Designing a minibinder against restriction endonuclease subunit S

A phenylalanine sits midway along a helix of restriction endonuclease subunit S from Bacillota, with charged, polar and aliphatic side chains on either side. This is the target site, and a 66-residue minibinder lays two helices against it.

Target sequence: MGVTNKIGSGKTPKGGNEVYLSKGIPLLRSQNIYSDKVNLEDIVFISEEINNIMKNSTVKKNDILLNITGASIGRSAVYSYSEEANVNQHVCIIRPKNNISSNFIQLNLTSRNGQNQIDMNQAGGGREGLNFQQISKFKFKYPEIKEQTKIGNFFKQLDESITLQEQQLEKLKEMKKGYLQQMFI

Starting binder: SEKEKREKELEAYSKEFQARMNALNKALREAQAAGDEKGIEKAQEKQKDLGEEGFKFFRRMWKASQ

This is the structural model for those sequences.
Amino acid sequence: MGVTNKIGSGKTPKGGNEVYLSKGIPLLRSQNIYSDKVNLEDIVFISEEINNIMKNSTVKKNDILLNITGASIGRSAVYSYSEEANVNQHVCIIRPKNNISSNFIQLNLTSRNGQNQIDMNQAGGGREGLNFQQISKFKFKYPEIKEQTKIGNFFKQLDESITLQEQQLEKLKEMKKGYLQQMFI
Amino acid sequence: SEKEKREKELEAYSKEFQARMNALNKALREAQAAGDEKGIEKAQEKQKDLGEEGFKFFRRMWKASQ
């Protein structure tokens, strides 16, 4: 990808779990990236001091986060929050140039074409994960930024409709559960 | 120019698609709140049809940009 300003990852802070806080700067790990989203369940935090040591891996709004090691290689999400965050070594930051939409890159990464390119870099028997050079060589076709944005919005609107239908299914499940709780008492 | 015509078509359809999908999402939310099972089915069918229409449009535009 000749379309990025940054490709890089962070590190696991010294001290392991002992340095994690209940509030502070989020430290995003591979488990926080699934279903094309940054998931805030089971999120850990680091201090401002540790974040300053790790300033080269600071996450900014609209960064793409890509898992690069382990069983979750190839999962990605756009970081949509304004609050500063950081990543460990298992999550790669991809920061596109101004004429490139983050949502468009993320859609390409999760598509069959993108996943095939990820899989091809893992063929060779090694379980070393994705490195930054491999990520920089992913090939996608970019229309002008306005079209990238409209394609992104199309898929975002499908996601909203899916969410509404999932909410209806959940309401029906709650209704069934409520009836059963009352039927035999 | 052809580029300008394509850009105007892209902009116009994107606005129409957004407005139509927003209206269907609103209809679905209202039907869900009312327990209107037929209204839910009608909104879902229209969302499926609009999604297919949108996919064909945006894929055609993407292919033409290559």
């Amino acid at each position: 990808m000749g379309v990025t300003n940054k490709i890089g990852s962070g590190k696991t802070p010294k001290g392991g779990n002992e340095v994690y806080l209940s509030k502070g700067i989020p430290l995003l790990r591979s488990q926080n990236i699934y279903s094309d989203k940054v998931n805030l369940e089971d999120i850990v935090f680091i201090s401002e001091e540790i974040n300053n040591i790790m300033k080269n891996s600071t996450v900014k709004k609209n960064d793409i986060l890509l898992n690069i090691t382990g069983a979750s290689i190839g999962r990605s999400a756009v970081y949509s929050y304004s609050e500063e965050a950081n990543v460990n070594q298992h999550v790669c930051i991809i920061r596109p140039k101004n004429n490139i939409s983050s949502n468009f890159i993320q859609l390409n990464l999760t598509s069959r074409n993108g996943q095939n390119q990820i899989d091809m870099n893992q063929a060779g028997g090694g379980r070393e994960g994705l490195n930054f050079q491999q990520i920089s060589k992913f090939k996608f076709k970019y229309p002008e930024i306005k079209e990238q944005t409209k394609i992104g919005n199309f898929f975002k609107q499908l996601d909203e409709s899916i969410t509404l239908q999932e909410q209806q299914l959940e309401k029906l499940k709650e209704m069934k559960k409520g009836y059963l709780q009352q039927m035999f008492i | 120019s052809e580029k300008e015509k394509r850009e105007k078509e892209l902009e116009a359809y994107s606005k129409e698609f957004q407005a139509r999908m927003n209206a269907l999402n609103k209809a679905l939310r209202e039907a869900q709140a009312a327990g209107d099972e037929k209204g839910i089915e009608k909104a879902q069918e229209k969302q499926k049809d609009l999604g297919e229409e949108g996919f064909k449009f945006f894929r055609r535009m993407w292919k033409a940009s290559q």

Every structure and outcome here is computed, and nothing is measured in a laboratory. Each design modifies the running best, initially the starting binder, and substitutions are always in the binder.

1. Met21, on the binder's first helix, rests on target Gln157, and Phe55, on the second, rests on target Phe154. What do Met21 to Ile and Phe55 to Ile together do to binding? Prediction: They weaken it, and the starting binder stays. No reliable bound arrangement emerges, so contacts cannot show which substitution is responsible.

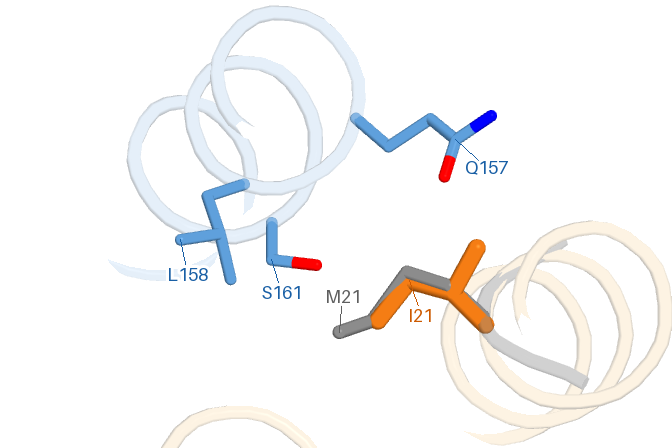
Met21 to Ile is shown with the old side chain in gray, the new one in orange, and target Gln157, Leu158 and Ser161 in blue. Here and below, any dashes link polar atoms that lie close in one sampled model; the text follows the consensus of the predictions, so the two can differ.

2. Binder Glu11 forms a salt bridge with target Lys150. True or false: Glu11 to Asp would favor binding. Prediction: False; binding is about the same, and Glu11 stays. Aspartate keeps the salt bridge, which suggests that either acid can reach the lysine.

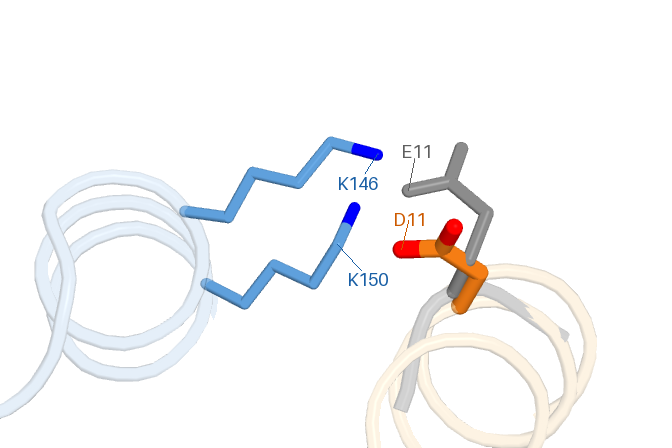
Glu11 to Asp is shown beside target Lys146 and Lys150.

3. Leu10, on the first helix, lies against target Glu147 and Lys150. Would the binder bind better or worse after Leu10 to Tyr? Prediction: Worse, so leucine remains. The variant cannot be placed on the target with confidence. The larger ring may not fit, though no contacts confirm this.

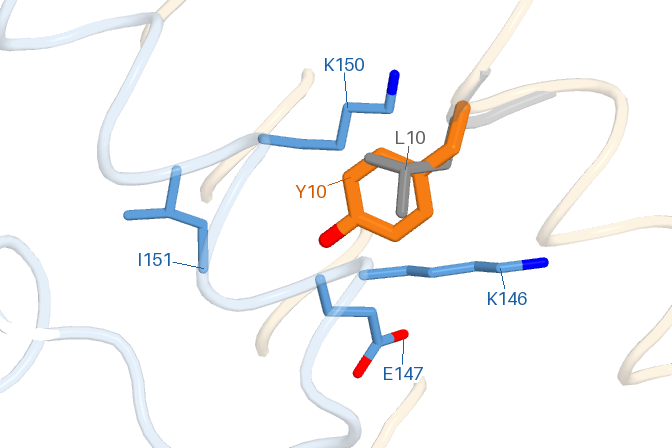
Leu10 to Tyr appears with target Lys146, Glu147, Lys150 and Ile151.

4. Asn25, on the first helix, hydrogen-bonds to target Ser161 and touches Leu164. How does Asn25 to His change affinity? Prediction: It raises it greatly, and this design becomes the running best. Histidine keeps the hydrogen bond and spreads across target Gln157, Glu160, Ser161 and Leu164. Binder Arg29 gains a salt bridge to target Glu160, while binder Gln47 loses its hydrogen bond to target Gln165. The ring probably helps by adding packing surface while remaining polar.

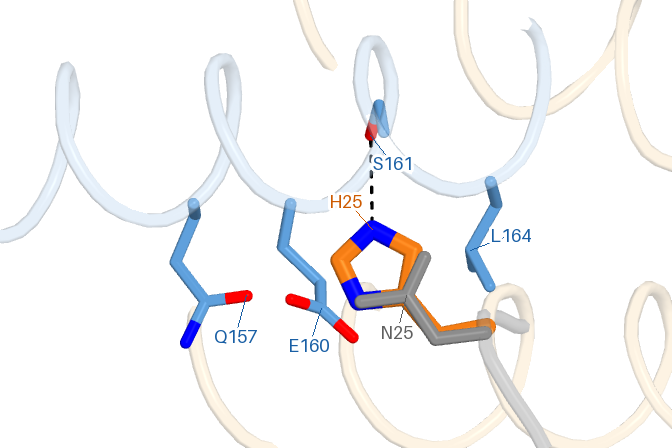
Asn25 to His appears with target Gln157, Glu160, Ser161 and Leu164.

5. Ser14, on the first helix, sits against target Lys150. Would the Ser14 to Gln variant bind better or worse than the running best? Prediction: Far worse, and serine is kept. Glutamine touches the same lysine, so the contacts do not explain the loss. Space here may be tight.

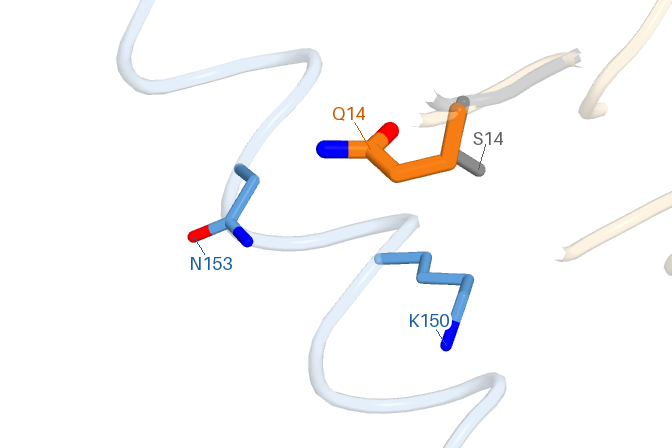
Ser14 to Gln is drawn beside target Lys150 and Asn153.

6. Binder His25 covers target Gln157, Glu160, Ser161 and Leu164. What does His25 to Asp do to binding? Prediction: It weakens it sharply, so histidine stays. Aspartate still hydrogen-bonds to target Ser161 but no longer packs against Gln157 or Glu160. Among other shifts, binder Arg29 loses its salt bridge, and both it and binder Leu28 leave target Leu164. The smaller acid plausibly covers less surface and repels target Glu160.

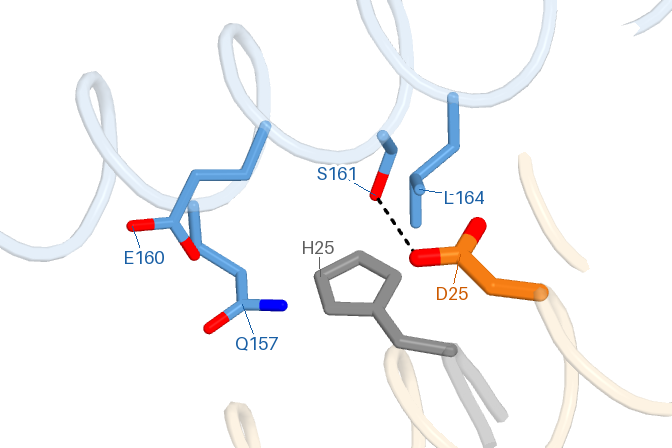
His25 to Asp is shown with target Gln157, Glu160, Ser161 and Leu164.

7. Gln32, on the first helix, hydrogen-bonds to the backbone of target Leu164 and touches Gln168, while binder Phe55 meets target Phe154. True or false: Gln32 to His with Phe55 to Leu would favor binding. Prediction: False; the pair disfavors it and is dropped. His32 keeps the Gln168 contact without the backbone bond, and Leu55 still reaches Phe154. Either the missing bond or the missing aromatic ring could be responsible.

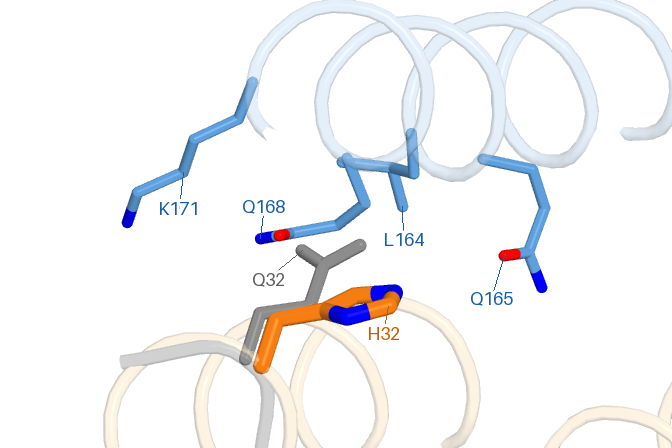
Gln32 to His appears with target Leu164, Gln165, Gln168 and Lys171.

8. Trp62, late in the second helix, contacts target Lys141, Pro143 and Ile151 and makes a backbone hydrogen bond to Glu147. Would the binder bind better or worse after Trp62 to Phe? Prediction: Better, and the substitution is carried forward. All these contacts persist, leaving the gain unexplained, although a smaller ring may settle more easily beside the target loop.

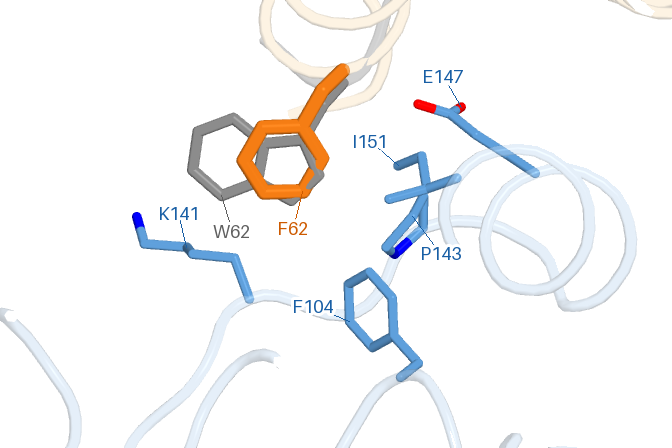
Trp62 to Phe is drawn among target Phe104, Lys141, Pro143, Glu147 and Ile151.

9. Binder Phe55 leans on target Phe154, and the binder's terminal Gln66 touches target Lys141. How do Phe55 to Leu and Gln66 to Arg change affinity? Prediction: They lower it, and neither is kept. Leu55 only grazes Phe154, and Arg66 finds no lasting partner. Thinner packing or repulsion between arginine and lysine could each contribute.

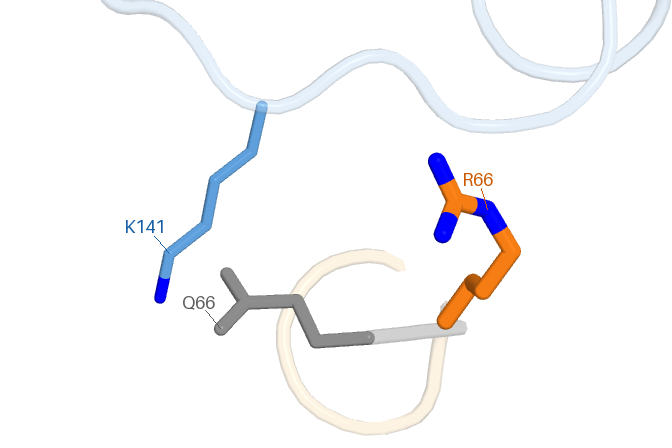
Gln66 to Arg is shown with target Lys141.

10. Binder His25 packs around target Ser161 and hydrogen-bonds to it, while Phe58, on the second helix, lies on target Lys150 and Phe154. Would a variant with His25 to Phe and Phe58 to Val bind better or worse than the running best? Prediction: Far worse, and it is discarded. The model finds no dependable placement. Phenylalanine lacks histidine's hydrogen-bonding nitrogens and valine lacks a ring, so either substitution may be costly.

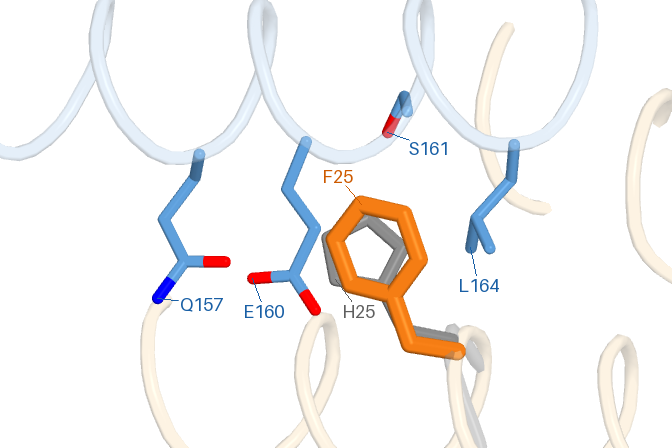
His25 to Phe is overlaid on the earlier design's pose, with target Gln157, Glu160, Ser161 and Leu164.

11. Binder Glu11 pairs with the positive charge of target Lys150. What does Glu11 to Trp do to binding? Prediction: It weakens it greatly, so glutamate remains. Tryptophan holds no stable contact with the target. Since aspartate is tolerated here, the lost salt bridge is the likely cause.

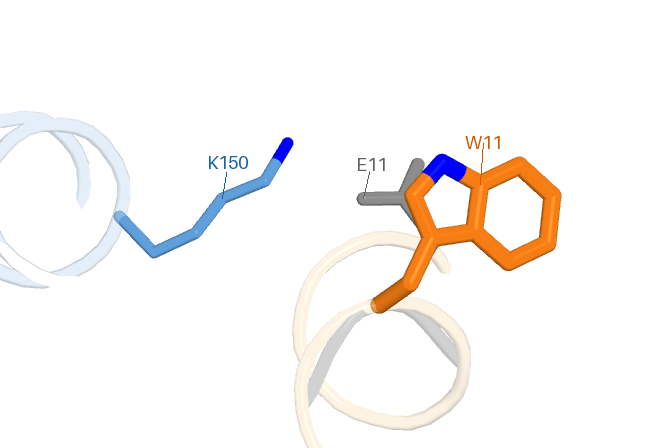
Glu11 to Trp is drawn with target Lys150.

12. Binder Phe58 contacts target Lys150 and Phe154, while binder Met61, a turn further on, only brushes target Glu147. True or false: Phe58 to Tyr with Met61 to Ile would favor binding. Prediction: True, and both join the running best. Tyr58 keeps its partners and adds target Ile151, and Ile61 settles against Glu147. Fuller packing probably helps, though the credit cannot be divided.

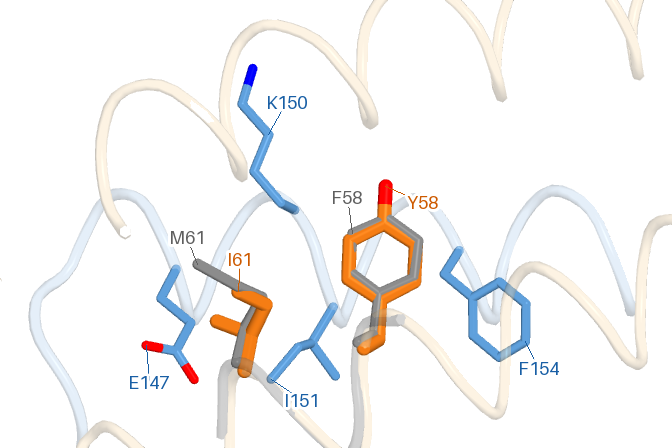
Phe58 to Tyr and Met61 to Ile appear with target Glu147, Lys150, Ile151 and Phe154.

13. On the second helix, Gln44 skims target Gln165 and Gln168, and Lys48 has no consistent target partner. Would the binder bind better or worse after Gln44 to Met and Lys48 to Asn? Prediction: Better, and both are carried forward. Met44 lies against target Gln165, to which binder Asn48 and Gln47 now hydrogen-bond, while binder His25 loses a hydrogen bond to target Gln157. The pair likely works by engaging both the carbon chain and the amide of Gln165.

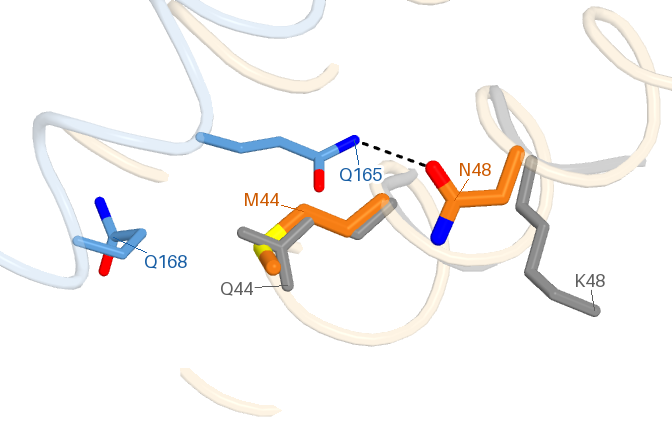
Gln44 to Met and Lys48 to Asn are shown with target Gln165 and Gln168.

14. Binder Met21 rests on target Gln157, and binder Ile61 on target Glu147. How do Met21 to Gly and Ile61 to Leu change affinity? Prediction: They leave it about unchanged, and the running best stands. Both contacts fade, and binder Ser65 loses its hydrogen bond to Glu147. New contacts may compensate: binder Gln18 hydrogen-bonds to target Gln157 and the Asn153 backbone, and binder Leu10 reaches target Lys146.

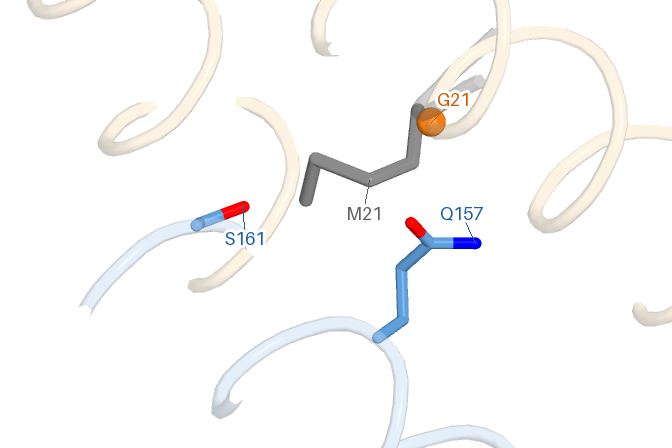
Met21 to Gly is drawn beside target Gln157 and Ser161.

15. Binder Phe62 sits against target Lys141, Pro143 and Ile151, and binder Gln66 also touches Lys141. Would a variant with Phe62 to Tyr and Gln66 to Ile bind better or worse than the running best? Prediction: Neither; it is about the same and is not adopted. Tyr62 trades packing on Lys141 for a hydrogen bond to its backbone, Ile66 still touches that lysine, and binder Tyr58 leaves target Ile151. The gains and losses may cancel.

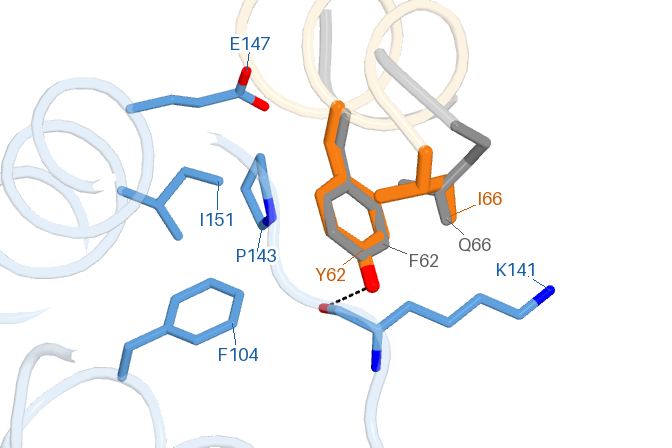
Phe62 to Tyr and Gln66 to Ile appear with target Phe104, Lys141, Pro143, Glu147 and Ile151.

16. Binder Glu11 bridges to target Lys150, and binder Met44 lies on target Gln165. What do Glu11 to Lys and Met44 to Thr do to binding? Prediction: They weaken it, and both are dropped. Lys11 has no persistent target contact, Thr44 hardly reaches Gln165, and binder Gln47 moves its hydrogen bond from there to target Ser161. Charge reversal and shorter reach are both plausible causes.

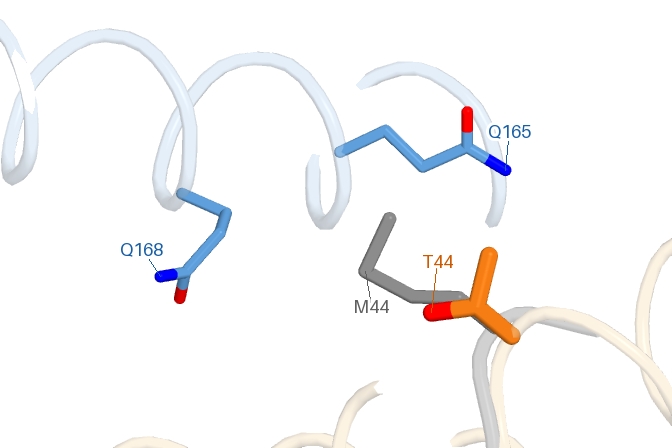
Met44 to Thr is shown beside target Gln165 and Gln168.

17. On the second helix, Gln47 hydrogen-bonds to target Gln165, and Gly51 scarcely meets target Phe154 and Leu158. True or false: Gln47 to Met with Gly51 to Asn would favor binding. Prediction: False; the pair disfavors it and is set aside. Met47 touches target Ser161, while Asn51 hydrogen-bonds to that serine and contacts Leu158. Losing the Gln165 bond, or crowding at position 51, may outweigh these additions.

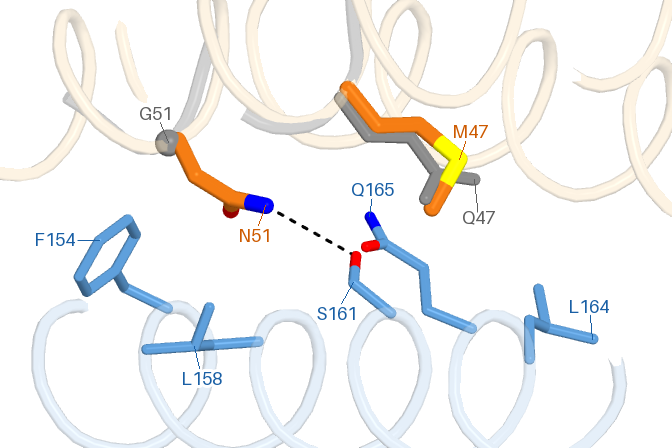
Gln47 to Met and Gly51 to Asn appear with target Phe154, Leu158, Ser161, Leu164 and Gln165.

18. Ile40, on the second helix, contacts target Gln168, and binder Gly51 lies just within reach of target Phe154 and Leu158. Would the binder bind better or worse after Ile40 to Leu and Gly51 to Val? Prediction: Worse, so neither is kept. Leu40 retains Gln168 and Val51 presses on both hydrophobic residues, but binder His25 stops packing against target Ser161. Bulk at position 51 may shift the helices, though no design isolates it.

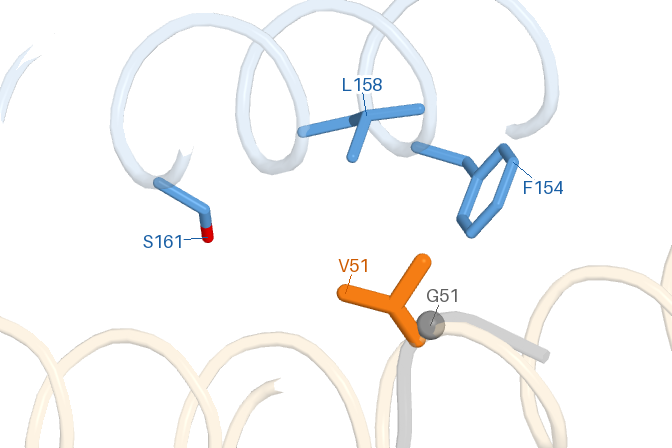
Gly51 to Val is drawn with target Phe154, Leu158 and Ser161.

The best overall is design 13, predicted to bind far better than the start, with a confidently modelled interface. It carries Asn25 to His, Gln44 to Met, Lys48 to Asn, Phe58 to Tyr, Met61 to Ile and Trp62 to Phe.

Final binder: SEKEKREKELEAYSKEFQARMNALHKALREAQAAGDEKGIEKAMEKQNDLGEEGFKFYRRIFKASQ

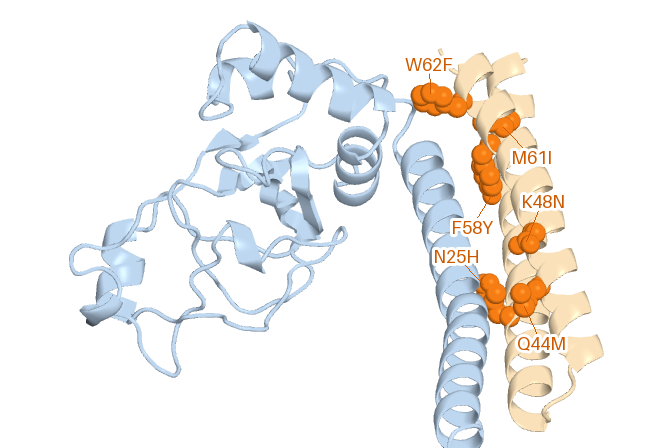
The final complex shows the target in pale blue, the binder in pale orange, and side chains that differ from the start as orange spheres.

On the binder's first helix, the predictions favor histidine at 25, packing along the target helix and hydrogen-bonding to target Ser161. They also favor an acid at 11 facing target Lys150, with leucine at 10 and serine at 14.

On the second helix, they favor aromatic rings at 55 and 58 around target Phe154, and phenylalanine over tryptophan at 62. Tyr58 with Ile61 is favored as a pair, as is Met44 with Asn48, which joins binder Gln47 around target Gln165.

The predictions argue against tyrosine at 10, tryptophan at 11, glutamine at 14 and aspartate at 25. Less certainly, because the evidence comes from paired substitutions, they also discourage an aliphatic residue at 55, lysine at 11, and replacing Gly51 with something larger.